Editing a minibinder against Josephin-2

The target is mouse Josephin-2, a deubiquitinating enzyme. Its site consists mostly of leucine-rich loops, bordered by charged residues and a short stretch of strand.

Target sequence: MSQAPEARPSPPSVYHERQRLELCAVHALNNVLQEQLFSQEAADEICKRLAPDSRLNPHRSLLGTGNYDVNVIMAALQGLGLAAVWWDRRRPLSQLALPQVLGLILNLPSPVSLGLLSLPLRRRHWVALRQVDGIYYNLDSKLRAPEALGDEDGVRTFLAAALAQGLCEVLLVVTKEVEEAGCWLNTS

Starting binder, a helical protein of 94 residues: DEDDEEYELSDEVIETLAATLDEMEEQGFSLEEFLKSSEDEVVEKLVKVLYKKYKAELKKLSKEDRKAFKKEYKKAKRAFVRLIKRLYKIVKSQ

Computed backbone of the complex, before any changes:
């Protein structure tokens, strides 16, 4: 006698772009926004707008490898009525009002290797963190699938570990209203 | 000199090298093949990948922007070659 199958909760629908051609800034934007809104071409157009008179654009890699700087990320968010706010690493993470934040974009050190050999090269990588259906996820484009971080305590633990390793920078993605009000920070 | 050393360590050159190594590794260029190659052979292989990227980006530019891009490419290529040679010494010392 076979048992009746148990009803399974639907897995959360989590949009996750995996990295192609070193476009991690574009992937981080789409992953934090949970929609494919930006392409390399769209990011390149933002670069041109940021430096319209420059013959070579300072906001992207020389050879178009997709290593866009933070100003491209900020301008992309501003075009959607959003803003990015740097998190001051000196503050305790208990002061971070996660319910006021739409998502986070981290800048992390990333190793460069050749086979098993780790090379002494400084590389940076953009990573999105986002809550979907009550669960926070690491949406790093280098991962095969989203990594569940859990609730607010889970994401604070993840951030604390990343900041403790050094060279981690954290952007808070917020609405313009939240940025202006400053309510991403628990001061009271 | 001082300007060349600063450019060699720039984020731009490092990211370009990392992307080039990733592409070569995906095409089957392993650490073993790196170790079997001479310094000149490694430089030639990686510069060839760099040149393909350069040509692709050059095609996207207006005629007005191409001259500045070519000048910056020459500077980037010099820094790229020097970084490859330094990397080659590090890898061979392992």
């Amino acid at each position: 006698m076979s048992q009746a199958p148990e009803a399974r909760p639907s897995p959360p629908s989590v949009y996750h772009e995996r990295q192609r051609l070193e476009l991690c800034a574009v992937h981080a934007l789409n992953n934090v926004l949970q929609e494919q809104l930006f392409s390399q071409e769209a990011a390149d157009e933002i670069c041109k707008r940021l430096a319209p008179d420059s013959r070579l654009n300072p906001h992207r890699s020389l050879l178009g490898t997709g290593n866009y700087d933070v100003n491209v990320i900020m301008a992309a968010l501003q075009g959607l009525g959003l803003a990015a706010v740097w998190w001051d690493r000196r503050r305790p993470l208990s002061q971070l009002a996660l319910p006021q934040v739409l998502g986070l974009i981290l800048n992390l050190p990333s190793p460069v290797s050749l086979g098993l050999l780790s090379l002494p090269l400084r590389r940076r990588h953009w990573v999105a963190l986002r809550q979907v259906d009550g669960i926070y996820y690491n949406l790093d484009s280098k991962l095969r699938a989203p990594e569940a971080l859990g609730d607010e305590d889970g994401v604070r633990t993840f951030l604390a570990a990343a900041l403790a390793q050094g060279l981690c920078e954290v952007l808070l993605v917020v609405t313009k209203e939240v940025e202006e009000a400053g309510c991403w920070l628990n001061t009271s | 000199d001082e300007d060349d050393e600063e450019y060699e360590l720039s984020d731009e050159v490092i990211e370009t090298l990392a992307a080039t190594l990733d592409e070569m590794e995906e095409q089957g260029f392993s650490l073993e093949e790196f170790l079997k190659s001479s310094e000149d052979e490694v430089v030639e292989k990686l510069v060839k990948v760099l040149y393909k990227k350069y040509k692709a980006e050059l095609k996207k530019l207006s005629k007005e922007d191409r001259k500045a891009f070519k000048k910056e490419y020459k500077k980037a290529k010099r820094a790229f070659v020097r970084l490859i040679k330094r990397l080659y010494k590090i890898v061979k010392s392992q």

Nothing here is measured in a laboratory: the structures are predicted, and every outcome is computed from them. Each round edits the incumbent, the best binder so far, and edits carry forward only when the variant replaces it.

Round 1. Q: What does changing glutamate 12 to valine in helix 2 do? A: It is predicted to be neutral, so the incumbent stays. Glu12 touches target Leu62 and hydrogen-bonds to its backbone, whereas valine rests against target Ser61. New contacts elsewhere, including a salt bridge from binder Asp65 to target Arg55, may offset the lost bond.

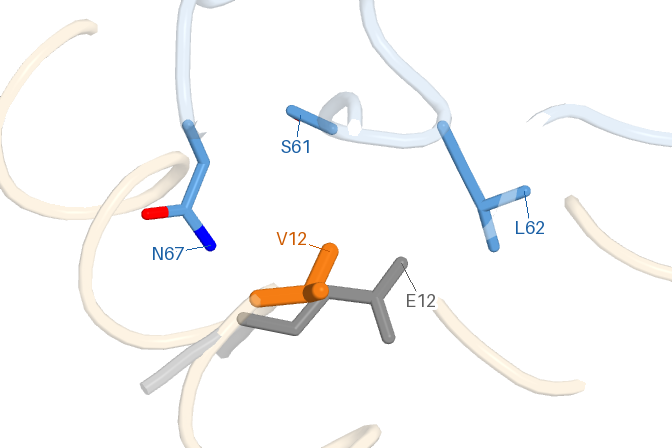
Glutamate 12 to valine, with the old side chain gray, the new one orange, and target Ser61, Leu62 and Asn67 blue. Only one of the repeated predictions is pictured each time, with dashes for its possible hydrogen bonds; the text goes by what most predictions agree on, which may be fewer bonds.

Round 2. Q: What about glutamate 12 to isoleucine, leucine 21 to phenylalanine and leucine 87 to isoleucine? A: Predicted binding is weaker. Phe21 meets target Leu119, and Ile87 shifts from that residue to target Pro120 and Leu121. The backbone bond to target Leu62 disappears, as does binder Glu15's salt bridge to target Arg123, and these polar losses may outweigh the new packing.

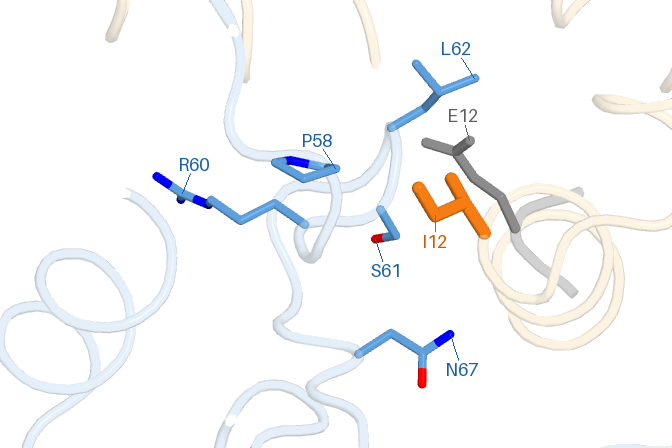
Glutamate 12 to isoleucine, near target Pro58, Ser61 and Leu62.

Round 3. Q: How do threonine 16 to isoleucine, aspartate 22 to glutamate and alanine 76 to leucine fare? A: The calculation favors them, making this the incumbent. Ile16 and Leu76 reach target Leu63, and Leu76 also meets target Leu62, a patch their predecessors only graze. Binder residue 22 trades a salt bridge to target Arg123 for contact with target Leu21, escaping the like charge of target Glu22. Better burial and less repulsion are both plausible causes.

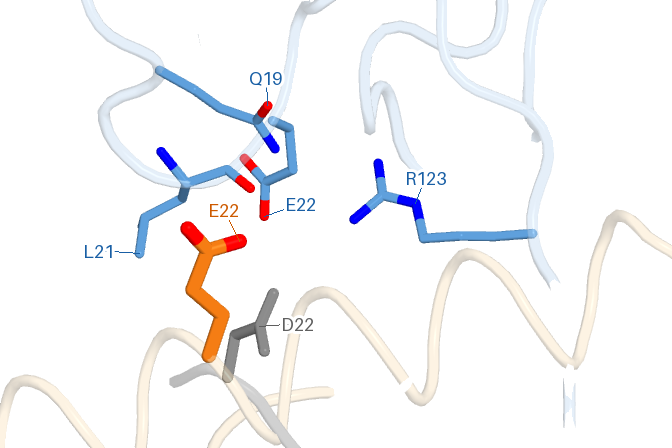
Aspartate 22 to glutamate, with target Leu21, Glu22 and Arg123.

Round 4. Q: What follows from glutamate 57 to glutamine in helix 4? A: The edit is predicted to be deleterious. Glutamine keeps the contact with target Leu63 but cannot form glutamate's salt bridge to target Arg60. Their sizes are similar, which suggests that the charge is useful.

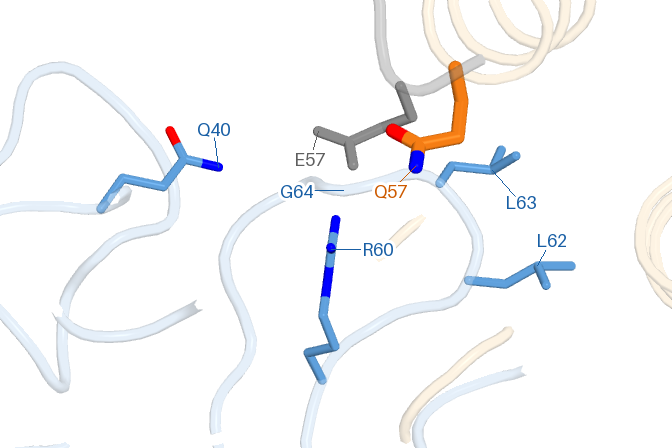
Glutamate 57 to glutamine, beside target Arg60 and Leu63.

Round 5. Q: What happens with alanine 18 to phenylalanine, glutamate 26 to aspartate and leucine 76 to tyrosine? A: The calculation disfavors the set. Phe18 adds contact with target Leu119 and Leu121, and residue 26 stays peripheral. Tyr76 loses leucine's hold on target Leu63, a possible cause that this combination cannot isolate.

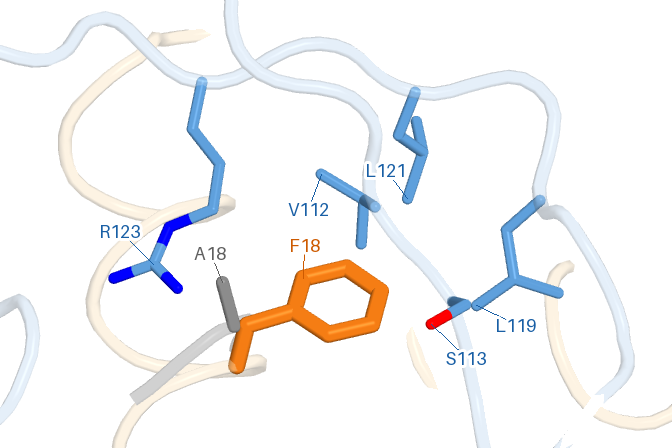
Alanine 18 to phenylalanine, among target Val112, Leu119, Leu121 and Arg123.

Round 6. Q: How does valine 91 to phenylalanine in helix 5 compare? A: Predicted binding is essentially unchanged, and valine stays. The ring extends beyond target Leu117 to Leu119 and Pro120, but binder Leu31 and Leu87 lose contact with target Leu114 and Leu121, respectively, perhaps cancelling the gain.

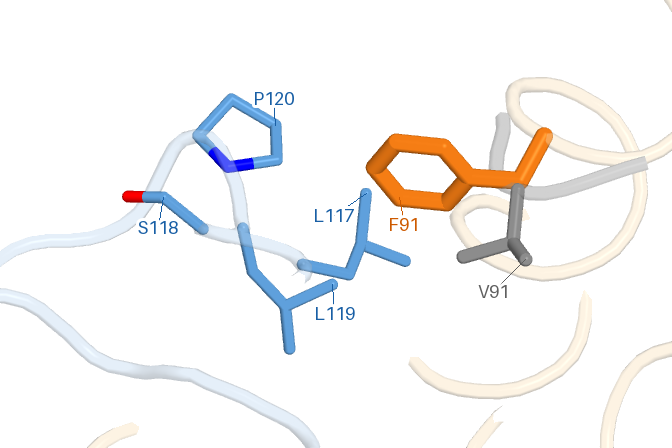
Valine 91 to phenylalanine, with target Leu117, Leu119 and Pro120.

Round 7. Q: What about tyrosine 54 to histidine, glutamate 64 to threonine and valine 91 to methionine? A: Together they weaken predicted binding. His54 and Thr64 only skim the target, while Met91 adds target Leu119 to valine's contact. The cost may lie elsewhere, in broken salt bridges from binder Lys53 to target Glu22 and binder Glu57 to target Arg60.

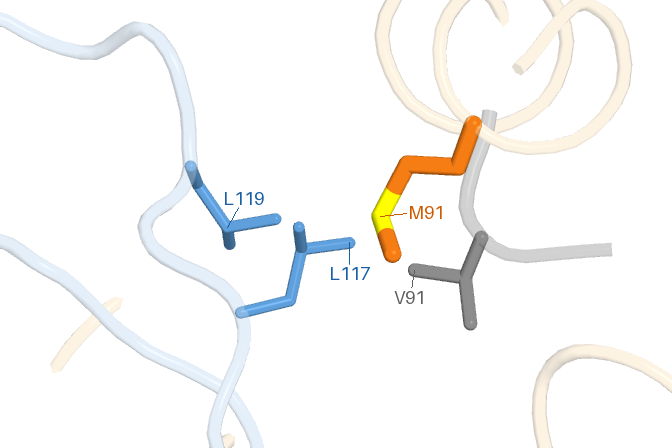
Valine 91 to methionine, beside target Leu117 and Leu119.

Round 8. Q: What comes of glutamate 15 to tyrosine, leucine 21 to tyrosine and glutamate 22 to asparagine? A: These helix 2 edits are predicted to be strongly deleterious. In the incumbent, Glu15 pairs with target Arg123 and binder Glu22 touches target Leu21. The variant cannot be placed reliably on the target, so there are no new contacts to explain the drop.

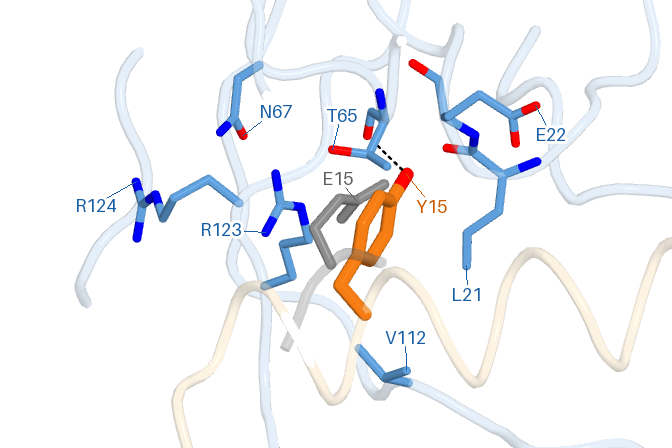
Glutamate 15 to tyrosine, with target Asn67, Arg123 and Arg124.

Round 9. Q: What is the effect of glutamate 57 to lysine? A: It is disfavored by the calculation. Lysine hydrogen-bonds to the backbone of target Leu62 but gives up the contact with target Leu63 and the bridge to target Arg60. A positive charge probably suits that arginine poorly.

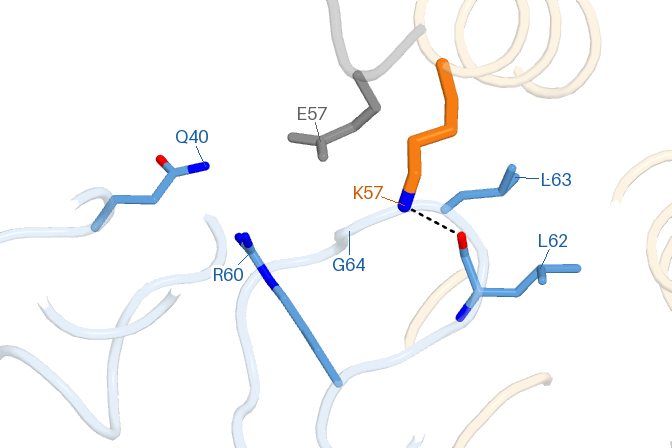
Glutamate 57 to lysine, near target Arg60, Leu62 and Leu63.

Round 10. Q: How do phenylalanine 29 to isoleucine, leucine 31 to isoleucine and glutamate 57 to leucine fare? A: Predicted binding is much weaker. Residue 29 remains marginal, Ile31 loses target Leu114, and Leu57 touches target Leu63 without bridging to Arg60. Binder Glu12 and Glu15 also shed contacts, suggesting a widespread disturbance.

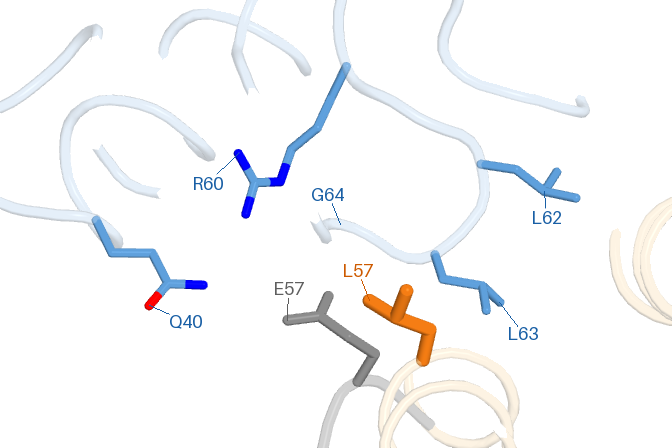
Glutamate 57 to leucine, with target Arg60 and Leu63.

Round 11. Q: What about glutamate 12 to glutamine, lysine 53 to tryptophan and leucine 76 to alanine? A: The combination is predicted to be deleterious. Gln12 preserves the backbone bond to target Leu62. However, Trp53 lies against target Thr65 without lysine's bridge to target Glu22, and Ala76 falls short of covering target Leu62 and Leu63. Either loss could matter.

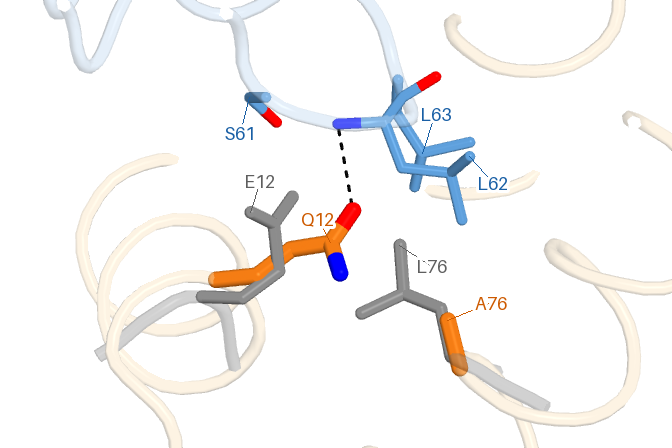
Glutamate 12 to glutamine and leucine 76 to alanine, around target Ser61, Leu62 and Leu63.

Round 12. Q: What happens with leucine 31 to alanine, leucine 61 to tyrosine and tyrosine 73 to phenylalanine? A: Predicted binding is slightly stronger, and the variant becomes the incumbent. Tyr61, in a binder loop, reaches target Leu56 where leucine has no steady partner, and Phe73 keeps target Leu63. Ala31 retains target Leu117 but releases target Leu114, which binder Phe29 now covers. The added aromatic contacts may help, though no edit is tested alone.

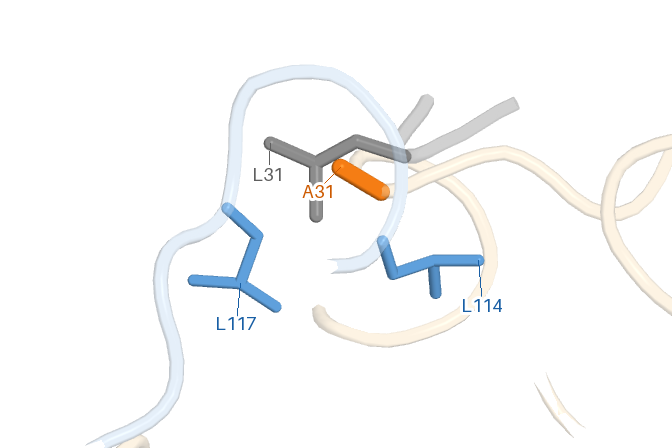
Leucine 31 to alanine, beside target Leu114 and Leu117.

Round 13. Q: How do isoleucine 14 to methionine, glutamate 15 to aspartate and glutamate 57 to histidine compare? A: They are predicted to be neutral and are not kept. Met14 swaps target Arg123 for Arg122, while Asp15 still pairs with target Arg123. His57 loses the bridge to target Arg60 but bonds to the backbone of target Leu63. A new bridge from binder Asp11 to target Arg122 may help compensate.

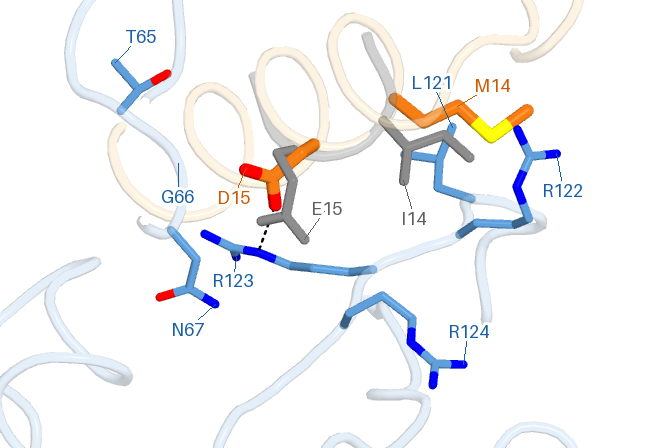
Glutamate 15 to aspartate and isoleucine 14 to methionine, near target Leu121, Arg122 and Arg123.

Round 14. Q: What comes of leucine 17 to serine, leucine 21 to threonine and glutamate 64 to glycine? A: The calculation shows no clear preference, so the incumbent stands. All start at the interface's fringe, where Ser17 remains. Thr21 meets target Leu119 and the Gly64 backbone bonds to target Arg55, gains possibly balanced by binder Glu15 losing its hydrogen bond to target Asn67.

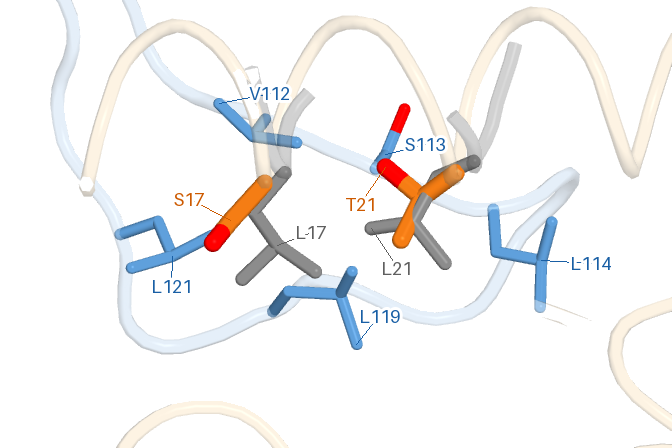
Leucine 21 to threonine and leucine 17 to serine, with target Val112, Leu119 and Leu121.

Round 15. Q: What does glutamate 15 to aspartate do alone? A: It is predicted to be slightly beneficial and joins the incumbent. The shorter acid keeps the hydrogen bond to target Asn67 and the bridge to target Arg123, while giving up packing against that arginine and a backbone bond to target Arg124. These contacts do not explain the gain.

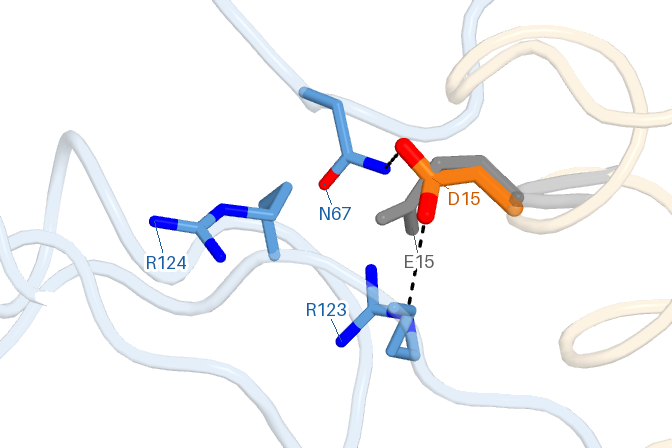
Glutamate 15 to aspartate, beside target Asn67, Arg123 and Arg124.

Round 16. Q: What follows from glutamate 57 to asparagine? A: Predicted binding weakens. Asparagine still touches target Leu63 and hydrogen-bonds to its backbone and to target Arg60, but these bonds apparently do not make up for the salt bridge.

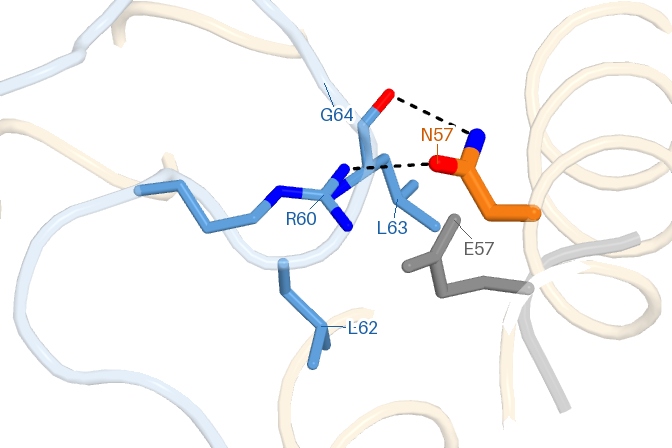
Glutamate 57 to asparagine, near target Arg60 and Leu63.

The best design overall carries the edits of rounds 3, 12 and 15. Its predicted binding is much stronger than the starting binder's, and its modelled interface is moderately confident.

Final sequence: DEDDEEYELSDEVIDILAATLEEMEEQGFSAEEFLKSSEDEVVEKLVKVLYKKYKAELKKYSKEDRKAFKKEFKKLKRAFVRLIKRLYKIVKSQ

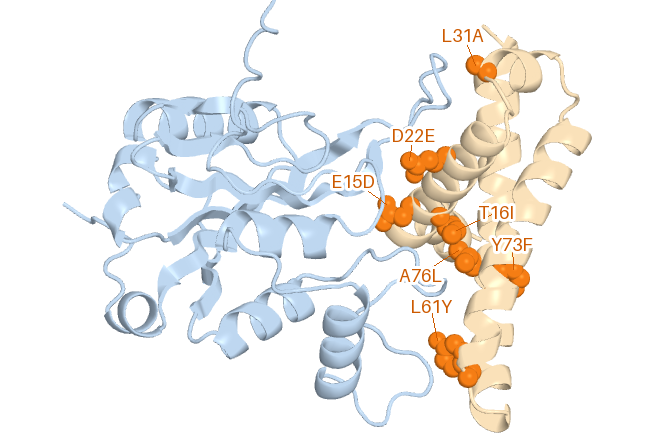
The final complex, with the target pale blue, the binder pale orange and side chains that differ from the start as orange spheres.

The predictions favor hydrophobic cover for the target's leucines. Binder Ile16, Leu50, Phe69, Phe73 and Leu76 surround target Leu62 and Leu63, and binder Tyr61 meets target Leu56. Binder Phe29, Phe34, Leu83, Leu87, Ile90 and Val91 line the target loop from Leu114 to Leu121, where extra bulk at binder position 91 brings no predicted gain. Support for this cover comes from modelled contacts and grouped edits, so individual contributions are uncertain.

Around these patches, the predictions favor complementary charges: binder Glu57 against target Arg60, an acid at binder position 15 (aspartate by a small margin) against target Arg123, and probably binder Lys53 against target Glu22. They argue against glutamine, asparagine or lysine at binder position 57 and, more tentatively, against alanine or tyrosine in place of binder Leu76.